Engineer: The target is the stress-response A/B barrel domain-containing protein from Blastopirellula marina, and the binder is a 72-residue minibinder. How does the starting design sit?

Analyst: Here are the two chains.

Target sequence: MKRREAAASSADCRRPQVWVEYVFPASDLITDETSMPDRQQIAHNVFFTLKDQSIEAKEAMVTECHKYLSGHPGVLFYAAGLLTPELDRPVNDRAFDVALHVIFDSLESQNAYQVAERHLEFISKNKEGWAQVRVFDSTVGGA

Starting binder: DKRELREEYDRLIEILEELAEETKDPDLRDRIEKIIELARENRDKLTDDEALDRDILRDFKFAIEFIKEEMA

Folding the sequences together gives this model.
């Protein structure tokens, strides 16, 4: 994001009230593809528990996620991997085998992902191996 | 139950086949044909988790609406 900053005022109480534009330079020169998305981003977090508890089955599931679920339009971040067993504080929910994390630039992009041919193929090939799937979708933003 | 789910899949497949015949866009037709193939596979591989299977069926219904909008 490129933003124009107004000079901050001193300890004087006449600080510009429009500093809100410091954080939202909604003006003027909105850059194209390099700007921050101006739509609400969606975090799509999925936790799989597999019927086959072997490490081979878990690693194969991660490979399947990479093959079918990476590279979709509108994805800002993609990662998939295994439970991290060293992180075992009492508040950690460790009841899963494989995690998928996807950040979409919009609800529109997530809806398109949901019906994409590669996503439907992923489901078709892998669903019989799932003992449980938990999905957590949220509207997110950066600080 | 599984019988009802298979009947719903069969109905969706008929709709997809009609859409594939209607479109003159060969790229869209190829995409529809692949979705038909996947719908048949999912119909033939119903799980013991009815809620999951109904969620997947809903994805195919949504895909049909996506295709119809693209053709409009």
């Amino acid at each position: 994001m490129k933003r124009r900053e107004a000079a901050a005022s001193s300890a004087d109480c006449r600080r510009p009230q429009v500093w809100v534009e410091y954080v939202f330079p909604a003006s003027d020169l909105i850059t194209d593809e390099t700007s921050m998305p101006d739509r609400q981003q969606i975090a799509h977090n999925v936790f799989f528990t597999l019927k086959d508890q072997s490490i081979e089955a878990k690693e194969a599931m991660v490979t399947e996620c990479h093959k079918y679920l990476s590279g979709h339009p509108g994805v800002l971040f993609y990662a998939a991997g295994l439970l991290t067993p060293e992180l075992d504080r009492p508040v950690n929910d460790r009841a899963f085998d494989v995690a998928l994390h996807v950040i979409f630039d919009s609800l529109e992009s997530q809806n398109a992902y949901q019906v994409a041919e590669r996503h439907l193929e992923f489901i078709s090939k892998n669903k019989e191996g799932w003992a449980q799937v938990r999905v957590f979708d949220s509207t997110v933003g950066g600080a | 139950d599984k019988r009802e789910l298979r009947e719903e899949y069969d109905r969706l497949i008929e709709i997809l086949e009609e859409l594939a015949e209607e479109t003159k866009d060969p790229d869209l037709r190829d995409r529809i044909e692949k979705i038909i193939e996947l719908a048949r596979e999912n119909r033939d591989k119903l799980t013991d988790d009815e809620a999951l299977d109904r969620d997947i069926l809903r994805d195919f219904k949504f895909a049909i609406e996506f295709i119809k909008e693209e053709m409009a």

Everything I say about poses and binding comes from structure prediction; none of it is a laboratory measurement. In the model, the binder lays its helices 2 and 3 against target helices spanning Asn111 to Glu128, plus Trp130 in a loop. On helix 2, Lys34 sits on target Glu117, Leu38 on Leu120 and Glu121, and Asn42 by Ser124 and Lys127. On helix 3, Leu52 meets Trp130, Ile56 meets Ile123 and Lys127, Asp59 meets Gln114, and Phe62, Ala63 and Phe66 gather around Val115.

Engineer: The first step combines Leu38Gln, Leu52Trp, Ile56Trp and Asp59His. Three greasy contacts change, along with Asp59's hydrogen bond to Gln114. How would binding shift?

Analyst: It would likely weaken, and by a lot. The prediction no longer settles on a way for the binder to sit, so there are no new contacts to read. Bulky tryptophans and a polar glutamine may fit poorly where leucine and isoleucine sat, but the four swaps can't be separated. The start remains the running best.

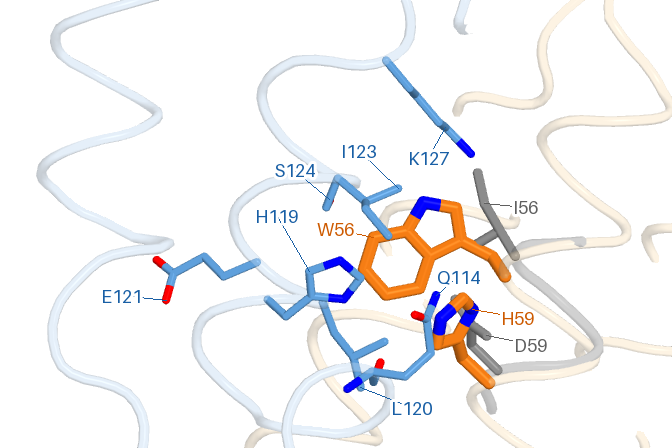
Asp59His and Ile56Trp laid onto the earlier pose, old side chains gray, new ones orange, and target residues blue, including Gln114, Leu120, Ile123 and Lys127. These views use one predicted model apiece and draw its polar contacts as dashes; some don't hold up in repeat predictions, and the text doesn't count them.

Engineer: Next is Ala63Pro alone. Ala63 is a small helix 3 residue resting on target Val115. Where does the variant land relative to the running best?

Analyst: Far below it, by prediction. The placement is lost again. Proline tends to break or kink a helix, which probably upsets the neighbors that share this face. The start stays.

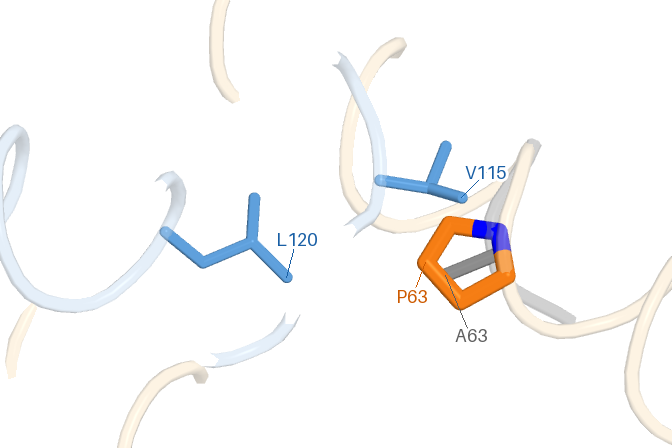
Ala63Pro laid onto the earlier pose, with target Val115 and Leu120.

Engineer: Now Asp59Leu alone, which gives up the hydrogen bond to Gln114. Judge the variant: does binding drop?

Analyst: No, it climbs, and the predicted gain is large. Leu59 packs against target Leu120. A greasy side chain probably suits that neighbor better than a charged one, enough to outweigh the lost hydrogen bond. This becomes the running best.

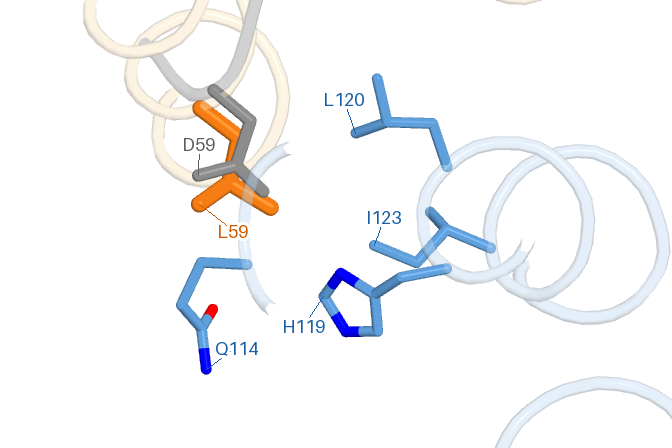
Asp59Leu in helix 3, with target Gln114, His119, Leu120 and Ile123.

Engineer: Building on that, the next step makes Asp1Ser, Arg3Glu, Asn42Asp and Lys45Asn. Residues 1 and 3 touch nothing steadily. Asn42 packs on Ser124 and hydrogen-bonds Lys127; Lys45 bonds the backbone of Ser124 through its side chain and Lys127 through its own backbone. Does this sacrifice binding strength?

Analyst: No, predicted strength improves, plainly. Asp42 now forms a salt bridge with target Lys127 and a hydrogen bond to Ser124. Asn45 keeps only the backbone bond to Lys127, and Glu41 loses its bond to Ser124. The new opposite-charge pairing is a plausible source of the gain, though the step doesn't isolate it. All four swaps carry forward.

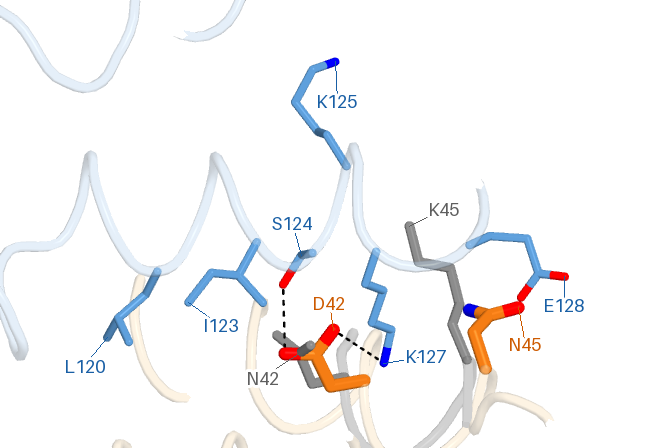
Asn42Asp and Lys45Asn near target Ser124, Lys127 and Glu128.

Engineer: Lys34Arg alone comes next. Lys34 packs on Glu117 and forms a salt bridge with Glu121. Would the swap disrupt binding?

Analyst: No, binding looks about the same in the model. Arg34 still packs on Glu117, and its salt bridge moves there too. Either positive side chain seems able to serve this acidic patch. The running best keeps Lys34.

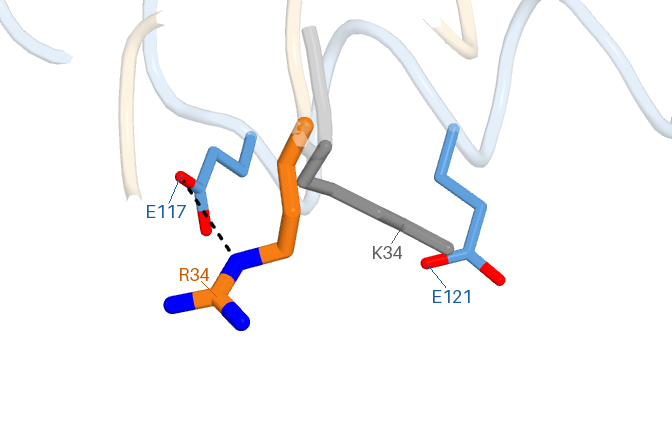
Lys34Arg in helix 2, with target Glu117 and Glu121.

Engineer: What happens to binding if we go with Arg31Glu, Leu52Phe, Ile56Phe and Leu59Glu? Arg31 packs on Glu117, Leu52 on Trp130, Ile56 on Ile123 and Lys127, and Leu59 on Gln114 and Leu120.

Analyst: It gets much weaker, by prediction, with no dependable placement. Glu31 would bring negative charge toward target Glu117, one likely problem among four swaps that can't be told apart. The running best is unchanged.

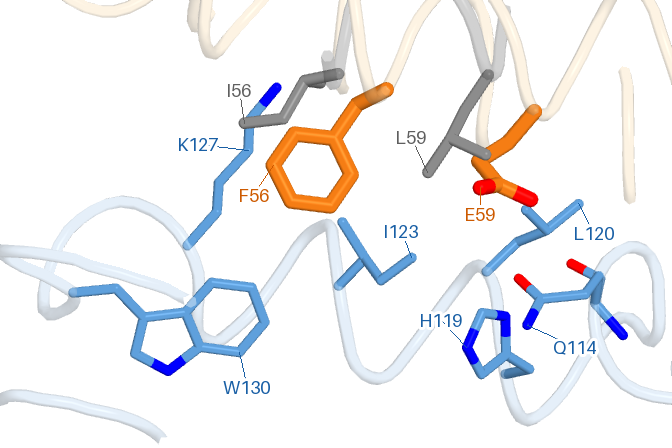
Leu59Glu and Ile56Phe, with target residues including Gln114, Leu120, Ile123 and Trp130.

Engineer: This step reshapes the greasy face: Ile35Leu, Ile56Met, Phe62Leu and Phe66Met. Ile35 grazes Glu117 and Leu120, Ile56 packs on Ile123 and Lys127, Phe62 on Asn111 and Val115, and Phe66 on those two plus Ala112. How would binding shift?

Analyst: It would probably weaken sharply. The binder moves: Leu62 keeps only Val115, Met66 loses Ala112, and Arg31 leaves Glu117. Met56 does reach Leu120, and Asp53 gains a salt bridge with Lys127. Losing two aromatic rings may cost more than those gains return. The running best stands.

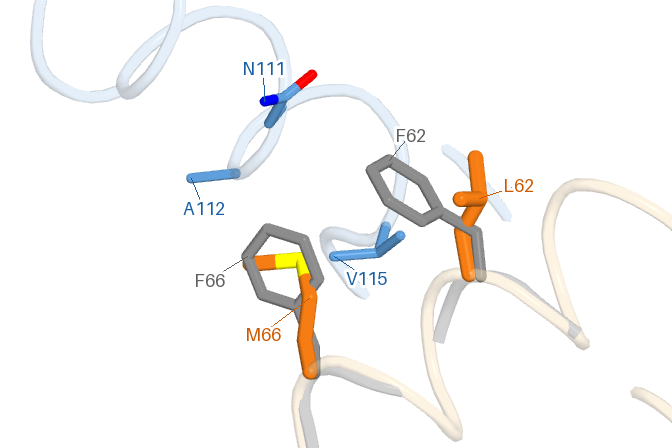
Phe66Met and Phe62Leu, with target Asn111, Ala112 and Val115.

Engineer: The same face again, with Ile35Phe, Leu52Ala, Phe62Met and Phe66Leu; the old contacts are as before, with Leu52 on Trp130. Where does it land relative to the running best?

Analyst: Far below, in the computed ranking. Phe35 packs more fully on Glu117 and Leu120, but Ala52 loses Trp130, and Met62 and Leu66 hold only Val115. The pose shifts as well. Alanine is probably too small to reach Trp130. Nothing carries forward.

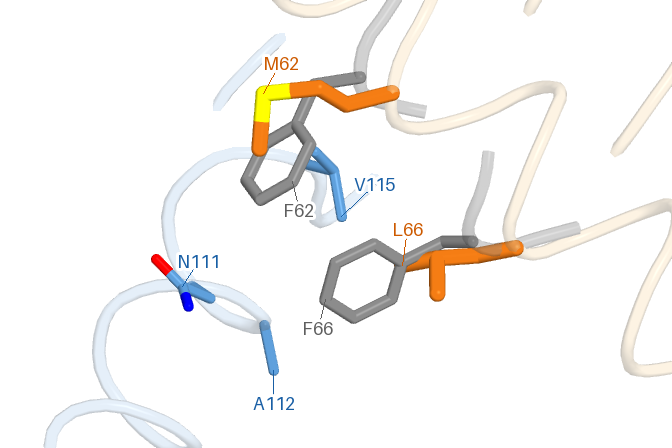
Phe66Leu and Phe62Met, with target Asn111, Ala112 and Val115.

Engineer: Judge Arg31Lys, Leu38Met, Phe62Leu and Ala63Met together. Arg31 sits on Glu117, Leu38 on Leu120 and Glu121, Phe62 on Asn111 and Val115, and Ala63 on Val115. Does binding drop?

Analyst: Yes, heavily, by prediction. Met38 keeps its contacts, and Met63 touches Trp19, Val115 and Leu120. But the pose shifts, and Phe66 loses Asn111 and Ala112. The larger side chain at 63 may push the helix away, though the step doesn't isolate it. The running best holds.

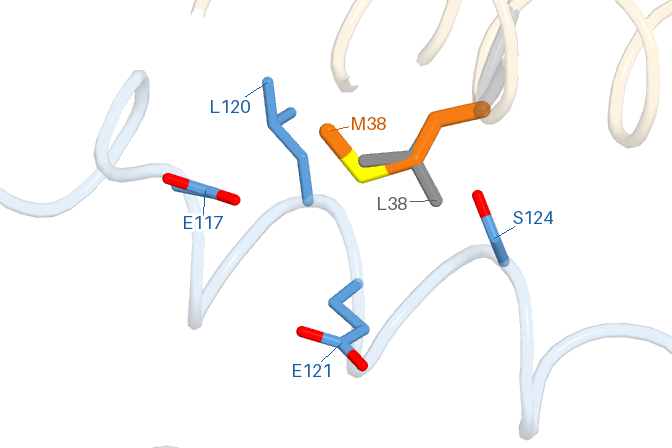
Leu38Met in helix 2, with target Glu117, Leu120, Glu121 and Ser124.

Engineer: Phe60Tyr alone. Phe60 makes only light contact with Leu120. Does the swap sacrifice binding strength?

Analyst: No, predicted strength is preserved. Tyr60 touches Leu120 and Ser124, both lightly. The two rings are similar in size, and the position seems peripheral. Phe60 stays in the running best.

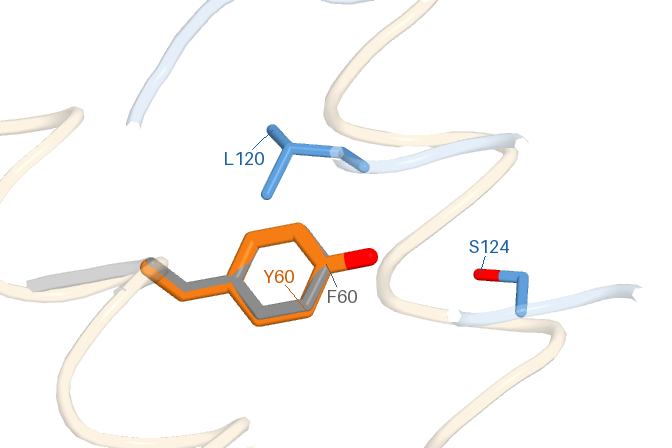
Phe60Tyr in helix 3, with target Leu120 and Ser124.

Engineer: Ala72Gln, at the binder's tail, where Ala72 has no steady target contact. Would it disrupt binding?

Analyst: No, binding looks undisturbed in the model. Gln72 makes no steady contact either, so there is little to change. The running best keeps Ala72.

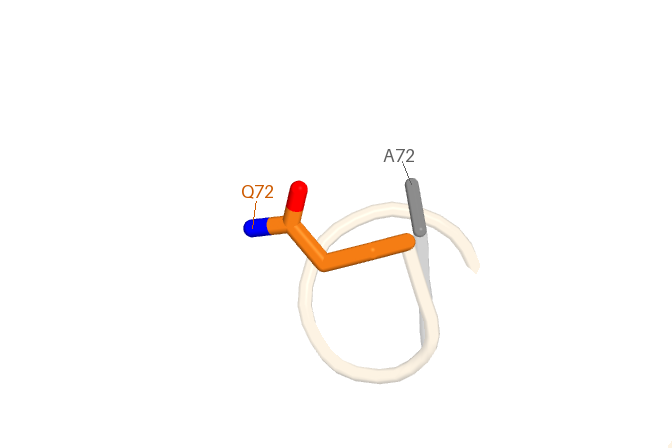
Ala72Gln at the end of the chain, with no target residue close enough to draw.

Engineer: What happens to binding with Arg31Lys, Lys34Arg, Leu52Val and Phe66Met? The first two positions meet Glu117, with Lys34 also bridging to Glu121; Leu52 packs on Trp130, and Phe66 on Asn111, Ala112 and Val115.

Analyst: It gets weaker, by prediction, though this is not a collapse. Lys31 and Arg34 keep their acidic partners. Val52 loses Trp130, Met66 keeps only Val115, and the pose shifts. The shrunken greasy contacts are the likelier cause. No change to the running best.

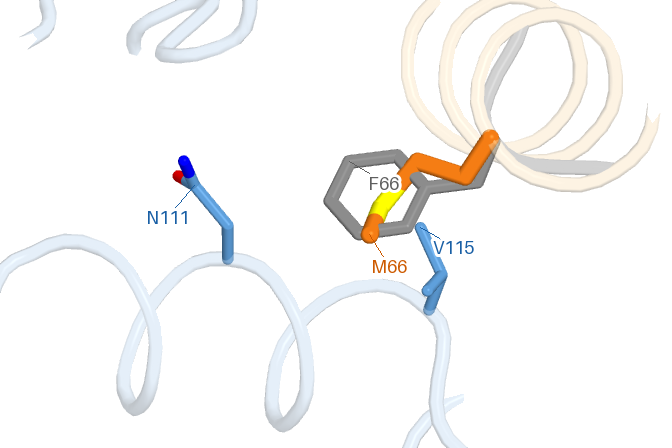
Phe66Met in helix 3, with target Asn111 and Val115.

Engineer: Now Arg31Pro, Leu52Ile, Asp53Pro and Phe62Val. Arg31 packs on Glu117, Leu52 on Trp130, and Phe62 on Asn111 and Val115, while Asp53 only brushes Lys127. How would binding shift?

Analyst: It would likely weaken severely; the model finds no trustworthy placement. Prolines in both contact helices probably disturb their shape, though the other swaps could contribute. The running best stays put.

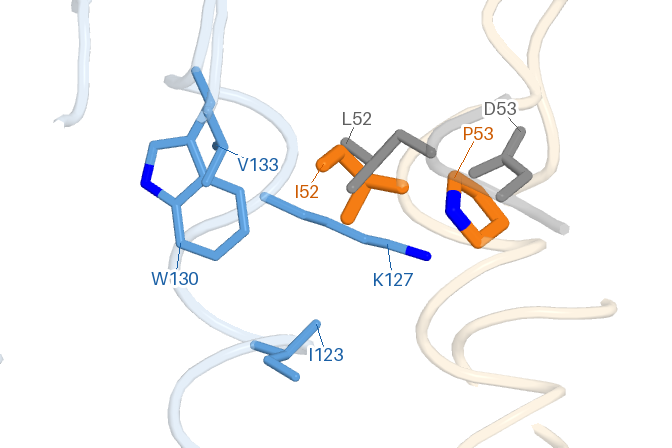
Leu52Ile and Asp53Pro laid onto the earlier pose, with target Ile123, Lys127, Trp130 and Val133.

Engineer: Leu38Arg, Leu52Ile, Ile56Leu and Phe62Ser are next. Leu38 packs on Leu120 and Glu121, Leu52 on Trp130, Ile56 on Ile123 and Lys127, and Phe62 on Asn111 and Val115. Where does this land?

Analyst: Far below the running best, by prediction. Arg38 keeps its contacts and adds Ser124, while Ile52 and Leu56 keep theirs. Ser62, however, only grazes Val115, Arg31 loses Glu117, and the pose shifts. A small polar serine is probably a poor stand-in for phenylalanine. The running best remains.

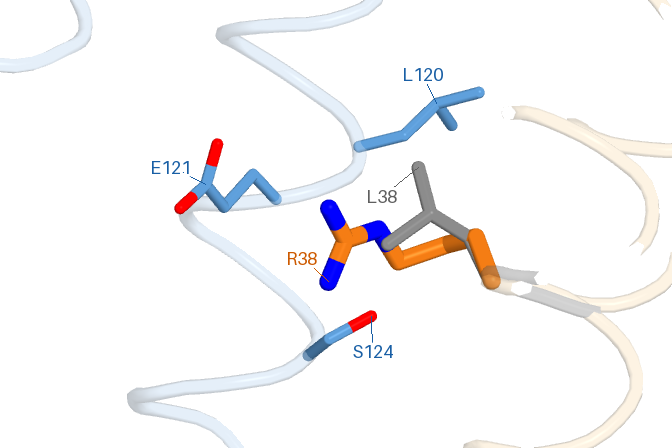
Leu38Arg in helix 2, with target Leu120, Glu121 and Ser124.

Engineer: Judge Glu41Ser alone. Glu41 has no steady target contact in the running best. Does binding drop?

Analyst: No, it holds steady in the prediction. Ser41 touches nothing steadily either, which fits the flat result. Glu41 is retained.

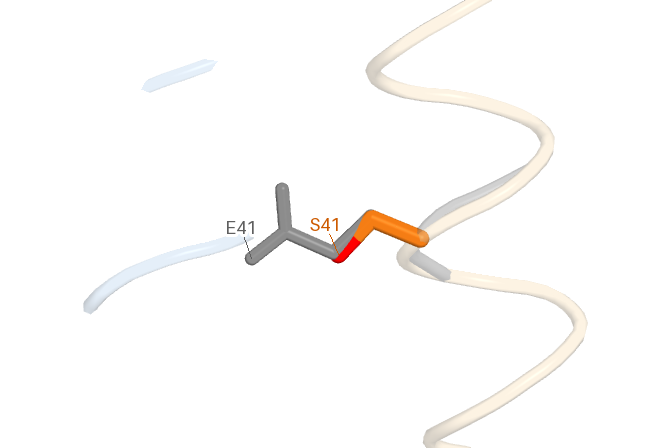
Glu41Ser in helix 2, with no target residue close enough to draw.

Engineer: Ile56Asp alone puts a charge where Ile56 packs on Ile123 and Lys127. Does it sacrifice binding strength?

Analyst: Yes, predicted strength is plainly sacrificed. Asp56 gains a salt bridge with Lys127, and so does Asp53, but the pose shifts, and Asp42 and Asn45 lose their bonds to that same lysine. A charged side chain probably suits neighboring Ile123 poorly. The running best keeps Ile56.

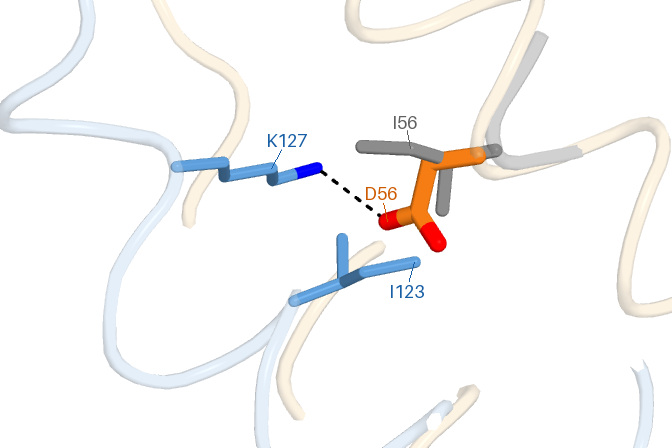
Ile56Asp in helix 3, with target Ile123 and Lys127.

Engineer: Would Lys34Arg, Leu38Phe, Asp42Ala and Leu52Gln disrupt binding? Lys34 meets Glu117 and Glu121, Leu38 meets Leu120 and Glu121, Asp42 bonds Ser124 and Lys127, and Leu52 packs on Trp130.

Analyst: Yes, binding is badly disrupted in the model, and the placement is lost. Lys34Arg is neutral alone, so suspicion falls on the other swaps; Asp42Ala, for one, removes the charge facing Lys127. The running best is unchanged.

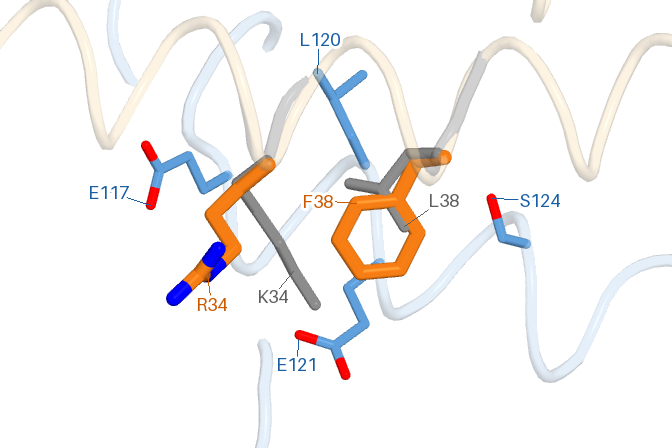
Leu38Phe and Lys34Arg laid onto the earlier pose, with target Glu117, Leu120, Glu121 and Ser124.

Engineer: What happens with Lys34Tyr, Ile35Met, Asn45Asp and Leu52Met? Lys34 has its acidic partners, Ile35 grazes Glu117 and Leu120, Asn45 bonds Lys127 through its backbone, and Leu52 packs on Trp130.

Analyst: Binding gets much weaker, by prediction. Yet most contacts survive: Tyr34 packs on Glu117 and bonds Glu121, Met35 packs on Leu120, Asp45 keeps its backbone bond, and Met52 stays on Trp130. Asp45 does put negative charge near Glu128, a possible penalty, but the contacts don't fully explain so large a fall. The running best stands.

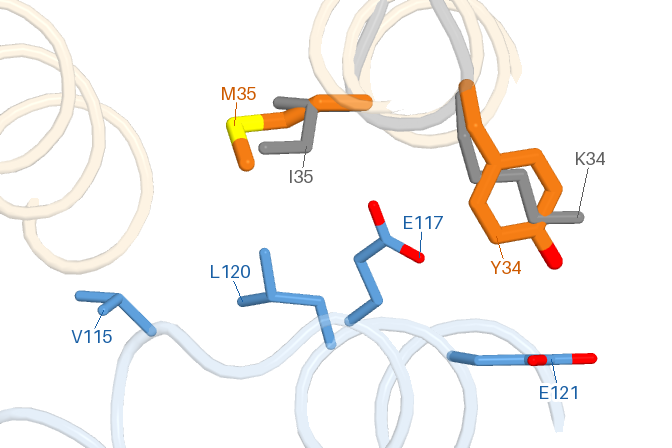
Lys34Tyr and Ile35Met in helix 2, with target Val115, Glu117, Leu120 and Glu121.

Engineer: So which design finishes on top?

Analyst: The one carrying Asp59Leu plus Asp1Ser, Arg3Glu, Asn42Asp and Lys45Asn. It is predicted to bind far better than the start.

Final binder: SKEELREEYDRLIEILEELAEETKDPDLRDRIEKIIELAREDRDNLTDDEALDRDILRLFKFAIEFIKEEMA

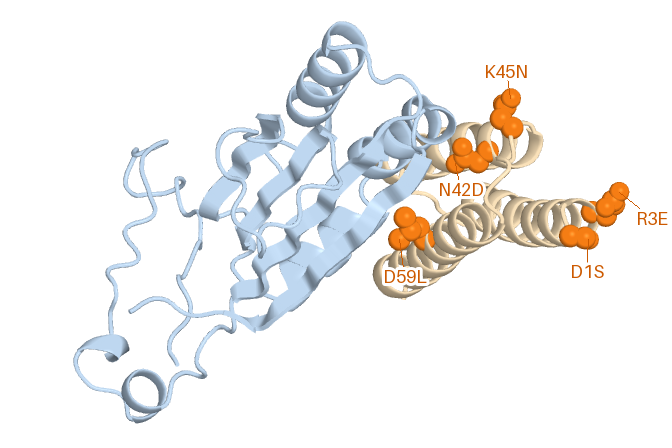
The whole complex, target pale blue and binder pale orange, with side chains that differ from the start shown as orange spheres.

Engineer: What does this target want from a binder?

Analyst: The predictions favor a greasy helix 3 face. Leucine at 59, beside target Leu120, has the clearest support, since it was tested alone. Isoleucine at 56 suits Ile123 better than aspartate does, also tested alone. Keep Phe62 and Phe66 around Val115, Leu52 on Trp130, and Leu38 on Leu120; every replacement there ranked lower, but always in combination, so the blame is shared. Position 63 wants a small residue: proline failed alone, methionine only in company.

Around that face, match charge. Lysine or arginine at 34 suits Glu117 and Glu121, and a positive residue at 31 also fits Glu117. Aspartate at 42 pairs with Lys127, though its benefit was never isolated. Avoid proline in the contact helices, and be wary of negative charge facing Glu117 or Glu128. Positions 41, 60 and 72 each tolerated the one swap tried, so they offer room for change but little expected gain.